How does an antibody grip a surface that water already serves well? This site on a tautomerase enzyme from Clostridia spans helices and loops rich in lysines, carboxylates and amides, so a binder must replace the water it displaces while matching closely spaced charges of both signs. Every structure and every effect on binding described here comes from computation, not experiment.

Target sequence: MPCINIRLRREGVQLDIKGFAHKLAQQMDIEVERINIIVDYYDETDAFMGSNADQLIIILWISERNEKQFIKNLVKSTADLAKKYFHKEGRSTAVMCNLIKEGHLFISNQIKKEE

Starting antibody Fv: VH: EVQLQESGPSLVKPSQTLSLTCSVTGDSITSGFWSWIRKFPGNKLEYMGYIASNGETYYHPSLKSRISITRDTSKNQYYLQLNSVTTEDTATYYCAREDLDYWGQGTSVTVSS VL: DIVLTQSPATLSVTPGDSVSLSCRASQSVVRGLHWYQQKSHESPRLLIKYATRSVSGIPSRFSGSGSGTDFTLSINSVETEDFGMYFCQQDSGSPTTFGGGTKLEIK

The two are predicted to dock like this:
């Protein structure tokens, strides 16, 4: 179950987050219901981006039980597609991926089976 | 069923602006992304750009100084303007939905003196 | 731009032959690679999406394989209606790009 946090400067435009989720799911060949996305907006004065002003920063969690190539593809696809859907074409993009150890995921009052 | 149809002039003089309309039925242009693509003589396809659900646009870098994509959501139409055309802009122009799964029939545009 | 290189440029076959068309990307597009057919005086028609996924209304003789940089469109037992141009297209990276095409023609 990929969990994706998008850190985005507030610009007052509507975003097609559903479209992003569906496109990512199709590119990864997974069900879209397995994807969770939350956008965390910040105001321009609350952030310092060094030399990469208005860069797109993404934090991703996924179970370590997934194949290495699947994880790499997810990181790349998330970075590439997010530029389009969050209107950051031509901006620097960073995706930081955190692996969730087996048994460290709890959903619906139970520890999820990892299959 | 989703249908797209291009309309506009078939002949444009050099240095003029090419203006095309895409009329969409069966889907709303306020959802997803809506594209313009052209096919040159010799079967080369070029993606020109899109307009997103929120009205934001993306343009191919080679065209960004000359291209404009706009829309009228009340008519469910979106538009291509290409300024300062030359004979190298002679092509068949297509509008298409985001996944390029639905295309218009195409409109042939010749740029000639 | 991500360059898509299609080979061969022209493929001459007899109906009933099985064929494979190649598309290679200059960098990984993951599964964001799609195949189109375009016959004379027609708009492109989507055949295969996301490298391997079938499209409703497309004959089962069309199939796709590959991921990353190397992709193949396969046509089992070519029919006379299949002659025309075939294009690959990627939308993983910006801008969206197309291959140069493969012409499938009767021998």
């Amino acid at each position: 179950m990929p969990c994706i946090n998008i850190r985005l400067r507030r610009e007052g435009v509507q975003l097609d987050i559903k479209g992003f989720a569906h496109k990512l799911a199709q590119q990864m060949d997974i069900e879209v219901e397995r994807i969770n996305i939350i956008v965390d907006y910040y105001d321009e004065t609350d952030a310092f981006m060094g030399s990469n002003a208005d860069q797109l920063i993404i934090i991703l969690w996924i179970s370590e039980r997934n194949e290495k190539q699947f994880i790499k593809n997810l990181v790349k696809s998330t970075a590439d597609l997010a530029k389009k859907y969050f209107h950051k074409e031509g901006r620097s993009t960073a995706v930081m991926c955190n692996l969730i150890k087996e048994g460290h995921l709890f959903i619906s009052n139970q520890i999820k089976k990892e299959e | 069923e989703v249908q797209l149809q291009e309309s506009g002039p078939s002949l444009v003089k050099p240095s003029q602006t090419l203006s095309l309309t895409c009329s969409v039925t069966g889907d709303s242009i306020t959802s997803g992304f809506w594209s313009w693509i052209r096919k040159f003589p010799g079967n080369k396809l070029e993606y020109m750009g899109y307009i997103a659900s929120n009205g934001e646009t993306y343009y191919h870098p080679s065209l960004k100084s000359r291209i404009s994509i706009t829309r009228d959501t009340s008519k469910n139409q979106y538009y291509l303007q290409l300024n300062s055309v030359t004979t190298e802009d002679t092509a068949t122009y297509y509008c298409a939905r985001e996944d390029l799964d639905y295309w218009g029939q195409g409109t042939s545009v010749t740029v000639s003196s | 731009d991500i360059v898509l290189t299609q080979s061969p440029a022209t493929l001459s076959v007899t109906p009933g032959d099985s064929v494979s068309l190649s598309c290679r990307a200059s960098q990984s597009v993951v599964r964001g690679l799609h195949w189109y057919q375009q016959k004379s005086h027609e708009s492109p028609r989507l055949l295969i999406k996301y490298a391997t996924r079938s499209v409703s209304g497309i004959p089962s003789r069309f199939s796709g394989s590959g991921s990353g940089t190397d992709f193949t469109l396969s046509i089992n037992s070519v029919e006379t209606e299949d002659f025309g141009m075939y294009f690959c297209q990627q939308d993983s990276g910006s801008p969206t790009t197309f291959g140069g095409g493969t012409k499938l023609e009767i021998k």

Binder residues carry H: for the heavy chain or L: for the light chain, and target residues have no prefix. Numbering runs sequentially along each chain instead of following an antibody scheme. Each mutant is built on and compared with the current lead, initially the starting Fv.

L:Val30, in CDR-L1, rests against Gln27 and Asn73. Does L:V30N increase binding, decrease it or leave it unchanged?

Prediction: Sharply decreased. The mutant cannot be placed reliably on the target, so its contacts are unknown. Asparagine is close to valine in size, which suggests that the trouble lies in its polarity or shape.

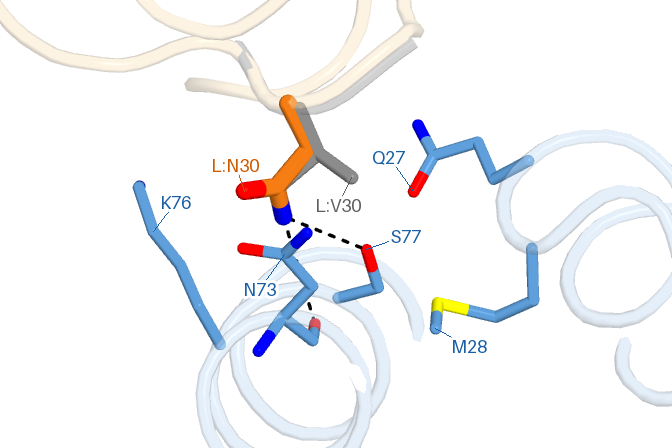
L:V30N near Gln27, Asn73 and Lys76, with the old side chain gray, the new one orange and target residues blue. In every panel, a dashed line is a polar contact in that particular model; some don't hold up in repeat predictions, and the text doesn't count them.

H:Tyr58, in CDR-H2, lies against Glu89. What happens to binding when H:Y58F removes its hydroxyl?

Prediction: Binding probably stays level, and the current lead stands. Phenylalanine keeps the Glu89 contact, so the ring appears sufficient.

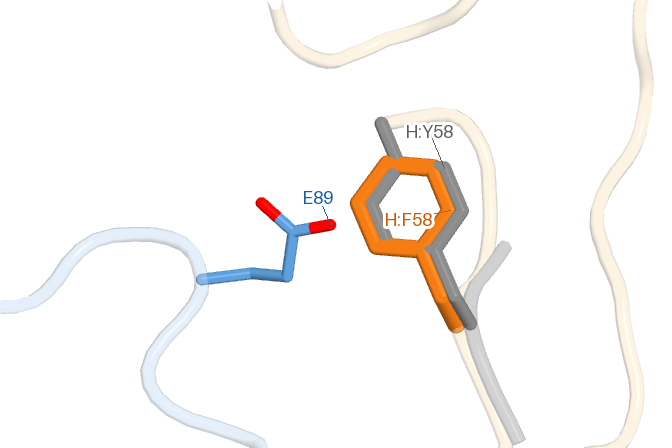
H:Y58F beside Glu89.

H:Asn54, also in CDR-H2, hydrogen-bonds to His87 and the backbone of Gln14. What verdict would you give H:N54R?

Prediction: Neutral; binding is flat, and asparagine stays. Arginine gives up both hydrogen bonds and settles against Val13 and Gln14, apparently an even trade.

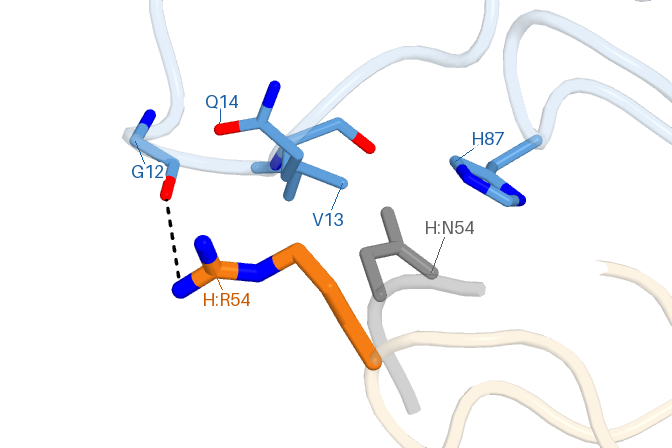
H:N54R with Val13, Gln14 and His87.

L:Gly93, in CDR-L3, has no lasting contact with the target. What's the binding outcome of L:G93N?

Prediction: An improvement, and this mutant becomes the current lead. The new asparagine touches Asp80 and hydrogen-bonds to it, while L:Arg53 picks up contact with Gln26. The gain plausibly comes from offering the carboxylate an amide donor where glycine has no side chain.

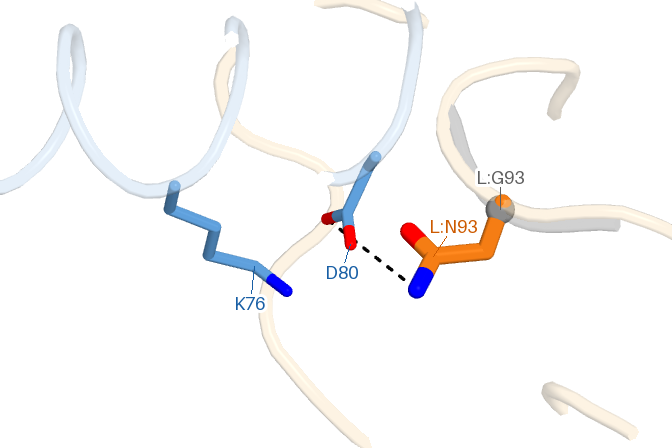
L:G93N with Lys76 and Asp80.

In the current lead, H:Tyr50 of CDR-H2 presses against Lys84 and hydrogen-bonds to Glu89. Is binding increased, decreased or unchanged by H:Y50V?

Prediction: Greatly decreased, so tyrosine stays. Valine makes no persistent contact, and nearby packing shifts, with H:Tyr58 meeting His87 in place of H:Asn54. Valine seems too short for either of tyrosine's jobs, and it has no hydroxyl for Glu89.

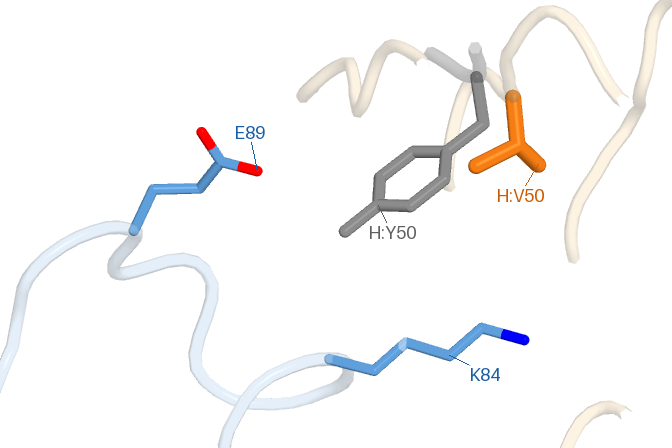
H:Y50V with Lys84 and Glu89.

L:Asn93 sits against Asp80 and donates a hydrogen bond to it. What happens when L:N93R puts a positive charge there?

Prediction: Binding probably deteriorates badly, and asparagine is kept. No dependable bound arrangement emerges. Arginine could pair with aspartate in principle, but it may be too long here, or be repelled by nearby Lys76.

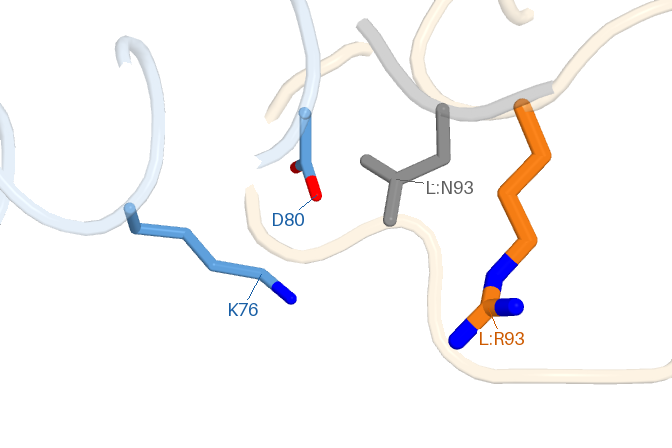
L:N93R with Lys76 and Asp80.

H:Glu56, in CDR-H2, leans on His87. What is your verdict on H:E56Y?

Prediction: Favourable; binding goes up, and the mutation joins the current lead. Tyrosine also contacts His87, although H:Asn54 loses its hold on that residue and L:Arg53 eases away from Gln26. An aromatic ring probably offers histidine a better packing surface than a carboxylate does, and removing a negative charge near Glu89 may help.

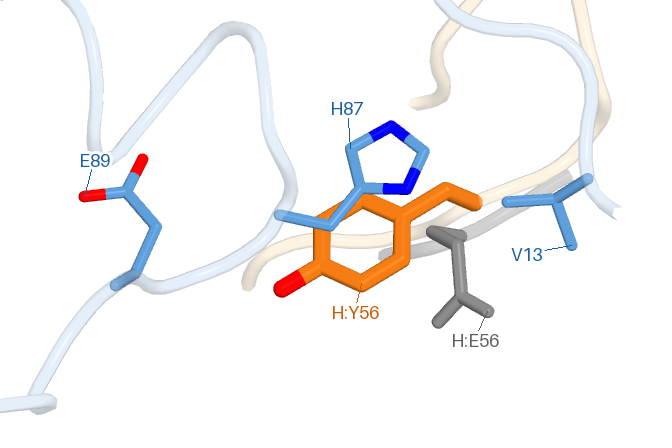
H:E56Y with Val13, His87 and Glu89.

L:Gly32, in CDR-L1, only grazes Gln27. What's the outcome of adding a methyl group with L:G32A?

Prediction: A reduction in binding, so glycine remains. Alanine packs against Gln27 and L:Arg53 regains Gln26, while L:Asn93 exchanges its packing against Asp80 for a hydrogen bond to Lys76. Even a methyl may crowd this spot, or the loop may need glycine's backbone freedom.

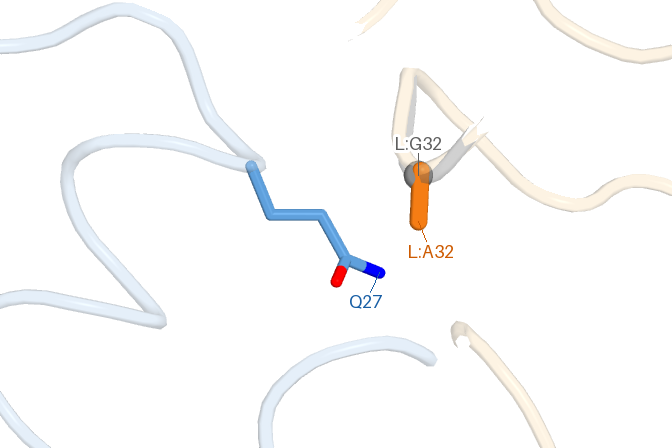
L:G32A beside Gln27.

H:Glu98, in CDR-H3, accepts a hydrogen bond from Tyr85. Does shortening it with H:E98D raise binding, lower it or leave it alone?

Prediction: Binding is increased, and the mutation is carried forward. Aspartate forms a salt bridge with Lys84 in place of the Tyr85 bond. The charge is the same, so the likely benefit is a carboxylate better positioned for a positive partner.

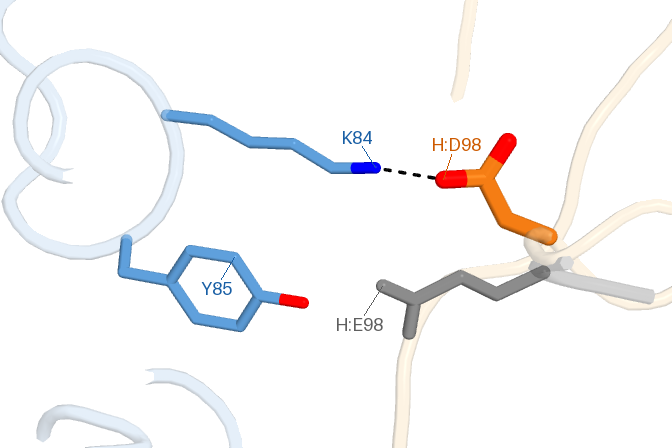
H:E98D with Lys84 and Tyr85.

L:Ser94, in CDR-L3, hydrogen-bonds to Glu89. What happens when the binder carries L:S94R?

Prediction: Binding probably falls steeply, and serine is retained. Arginine makes a salt bridge with Glu89 but also lies against the positive Lys84. Elsewhere, H:Asn54 regains His87, L:Asn93 turns from Asp80 to Lys76, and L:Ser28 loses Lys76. Repulsion and added bulk seem to outweigh the new ion pair.

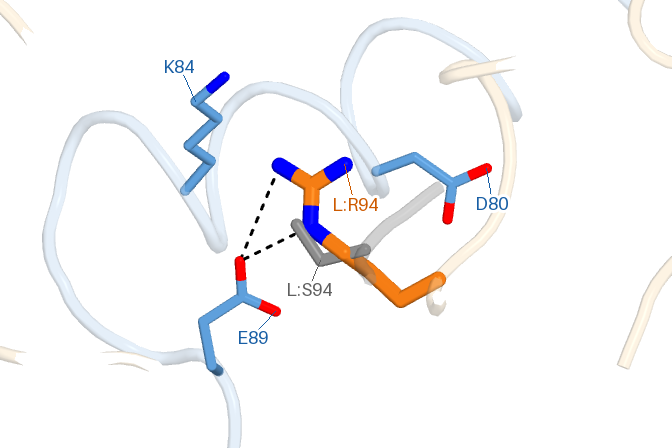
L:S94R with Asp80, Lys84 and Glu89.

L:Arg53, in CDR-L2, now makes only glancing contact with Gln26 and Asp29. How would you judge L:R53K?

Prediction: Neutral; binding is flat, and the current lead is unchanged. Lysine forms a salt bridge with Asp29, but the pair may only just repay the cost of taking both charges from water.

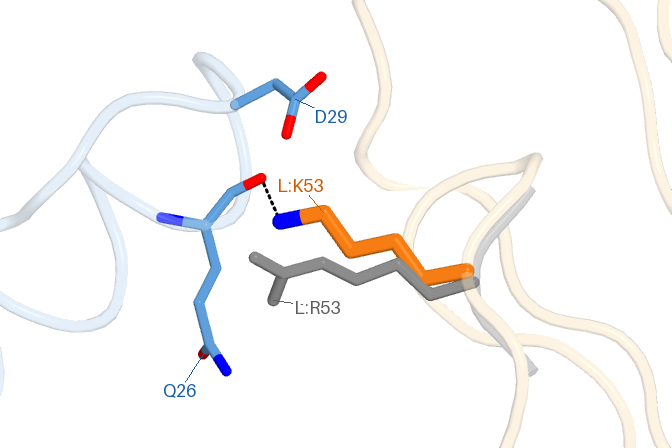
L:R53K with Gln26 and Asp29.

H:Tyr58 still rests against Glu89, now with H:Tyr56 as a neighbour. What's the binding outcome of H:Y58F in this setting?

Prediction: No meaningful shift, and tyrosine stays. Phenylalanine again preserves the contact, so the hydroxyl looks dispensable in both backgrounds.

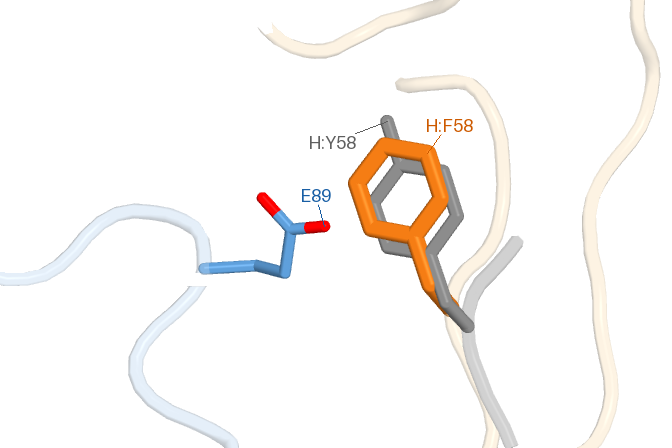
H:Y58F next to Glu89.

H:Leu100, in CDR-H3, does not consistently reach the target. Is binding increased, decreased or unchanged by H:L100G?

Prediction: Essentially unchanged, so leucine remains. Glycine makes no stable contact either. H:Asp99 loses its salt bridge with Lys23 while L:Arg31 gains one with Asp29, changes that may offset each other.

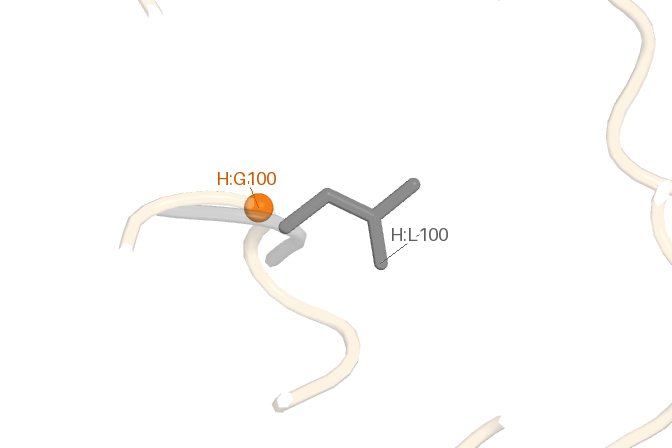
H:L100G, with no target residue close enough to draw.

H:Ser31, in CDR-H1, also lacks a regular partner on the target. What happens to binding with H:S31R?

Prediction: It probably stays level, and the mutation is left out. Even the much longer arginine finds nothing to hold, presumably remaining in solvent.

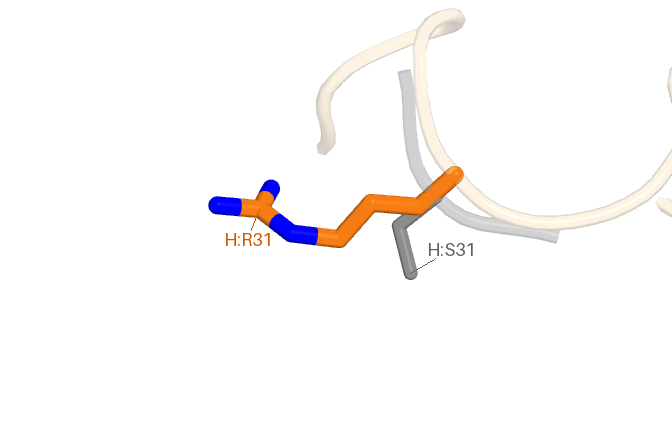
H:S31R, with no target residue near enough to show.

L:Gly32 still just brushes Gln27. What verdict would you give L:G32A now that the current lead includes H:Asp98?

Prediction: Unfavourable; binding goes down again, and glycine is kept. Alanine meets Gln27, and hydrogen bonds appear between the L:Ser28 backbone and Lys76 and between L:Asn93 and Asp80. These added contacts do not explain the loss.

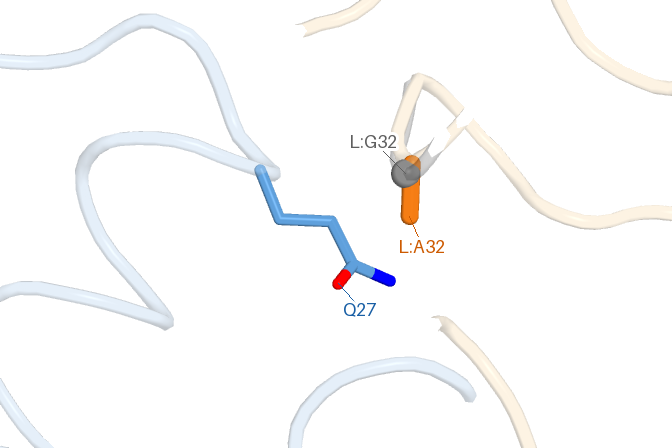
L:G32A next to Gln27.

What's the binding outcome of L:G32E, which replaces that same glycine at the edge of Gln27 with a long, acidic side chain?

Prediction: A large reduction, with no trustworthy model of the complex. Since neutral alanine also does harm, limited room or a need for glycine's flexibility is the simplest reading, with charge perhaps adding to the cost.

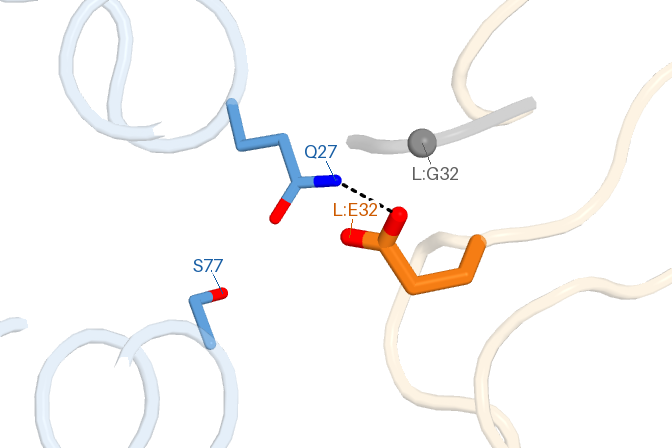
L:G32E with Gln27 and Ser77.

The best design overall is L:G93N + H:E56Y + H:E98D. It has a confidently modelled interface and is predicted to bind far better than the starting Fv.

Final sequence: VH: EVQLQESGPSLVKPSQTLSLTCSVTGDSITSGFWSWIRKFPGNKLEYMGYIASNGYTYYHPSLKSRISITRDTSKNQYYLQLNSVTTEDTATYYCARDDLDYWGQGTSVTVSS VL: DIVLTQSPATLSVTPGDSVSLSCRASQSVVRGLHWYQQKSHESPRLLIKYATRSVSGIPSRFSGSGSGTDFTLSINSVETEDFGMYFCQQDSNSPTTFGGGTKLEIK

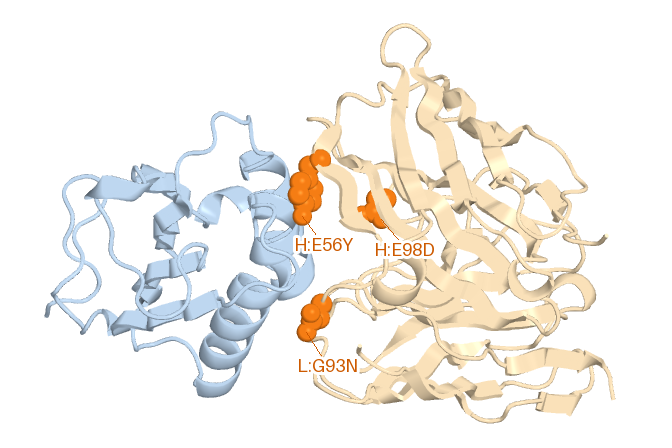
The final complex, with the target pale blue, the binder pale orange and the side chains of L:G93N + H:E56Y + H:E98D as orange spheres.

The predictions favour a binder that surrounds two target lysines with short acids and aromatic rings. Lys23 pairs with H:Asp99 and L:Asp91 and contacts L:Tyr50, while Lys84 pairs with H:Asp98 and lies against H:Phe33 and H:Tyr50. Of these, only H:Asp98 and H:Tyr50 are probed by mutation, so the case for the others rests on modelled contacts.

Around those anchors, the models prefer tyrosine at H:56 for His87 and accept either tyrosine or phenylalanine at H:58 for Glu89. CDR-L3 does best with compact polar residues: serine at L:94 for Glu89, and asparagine at L:93, which still touches Asp80 in the final model, though without its earlier hydrogen bond. Near Gln27, valine at L:30 and glycine at L:32 are favoured.

The changes they argue against are a polar amide at L:30, added bulk at L:32, a short side chain at H:50, and arginine at L:93 or L:94, where the target's acids have lysines for neighbours. On this mixed surface, an extra salt bridge does not by itself improve predicted binding, so check what else the new side chain will meet.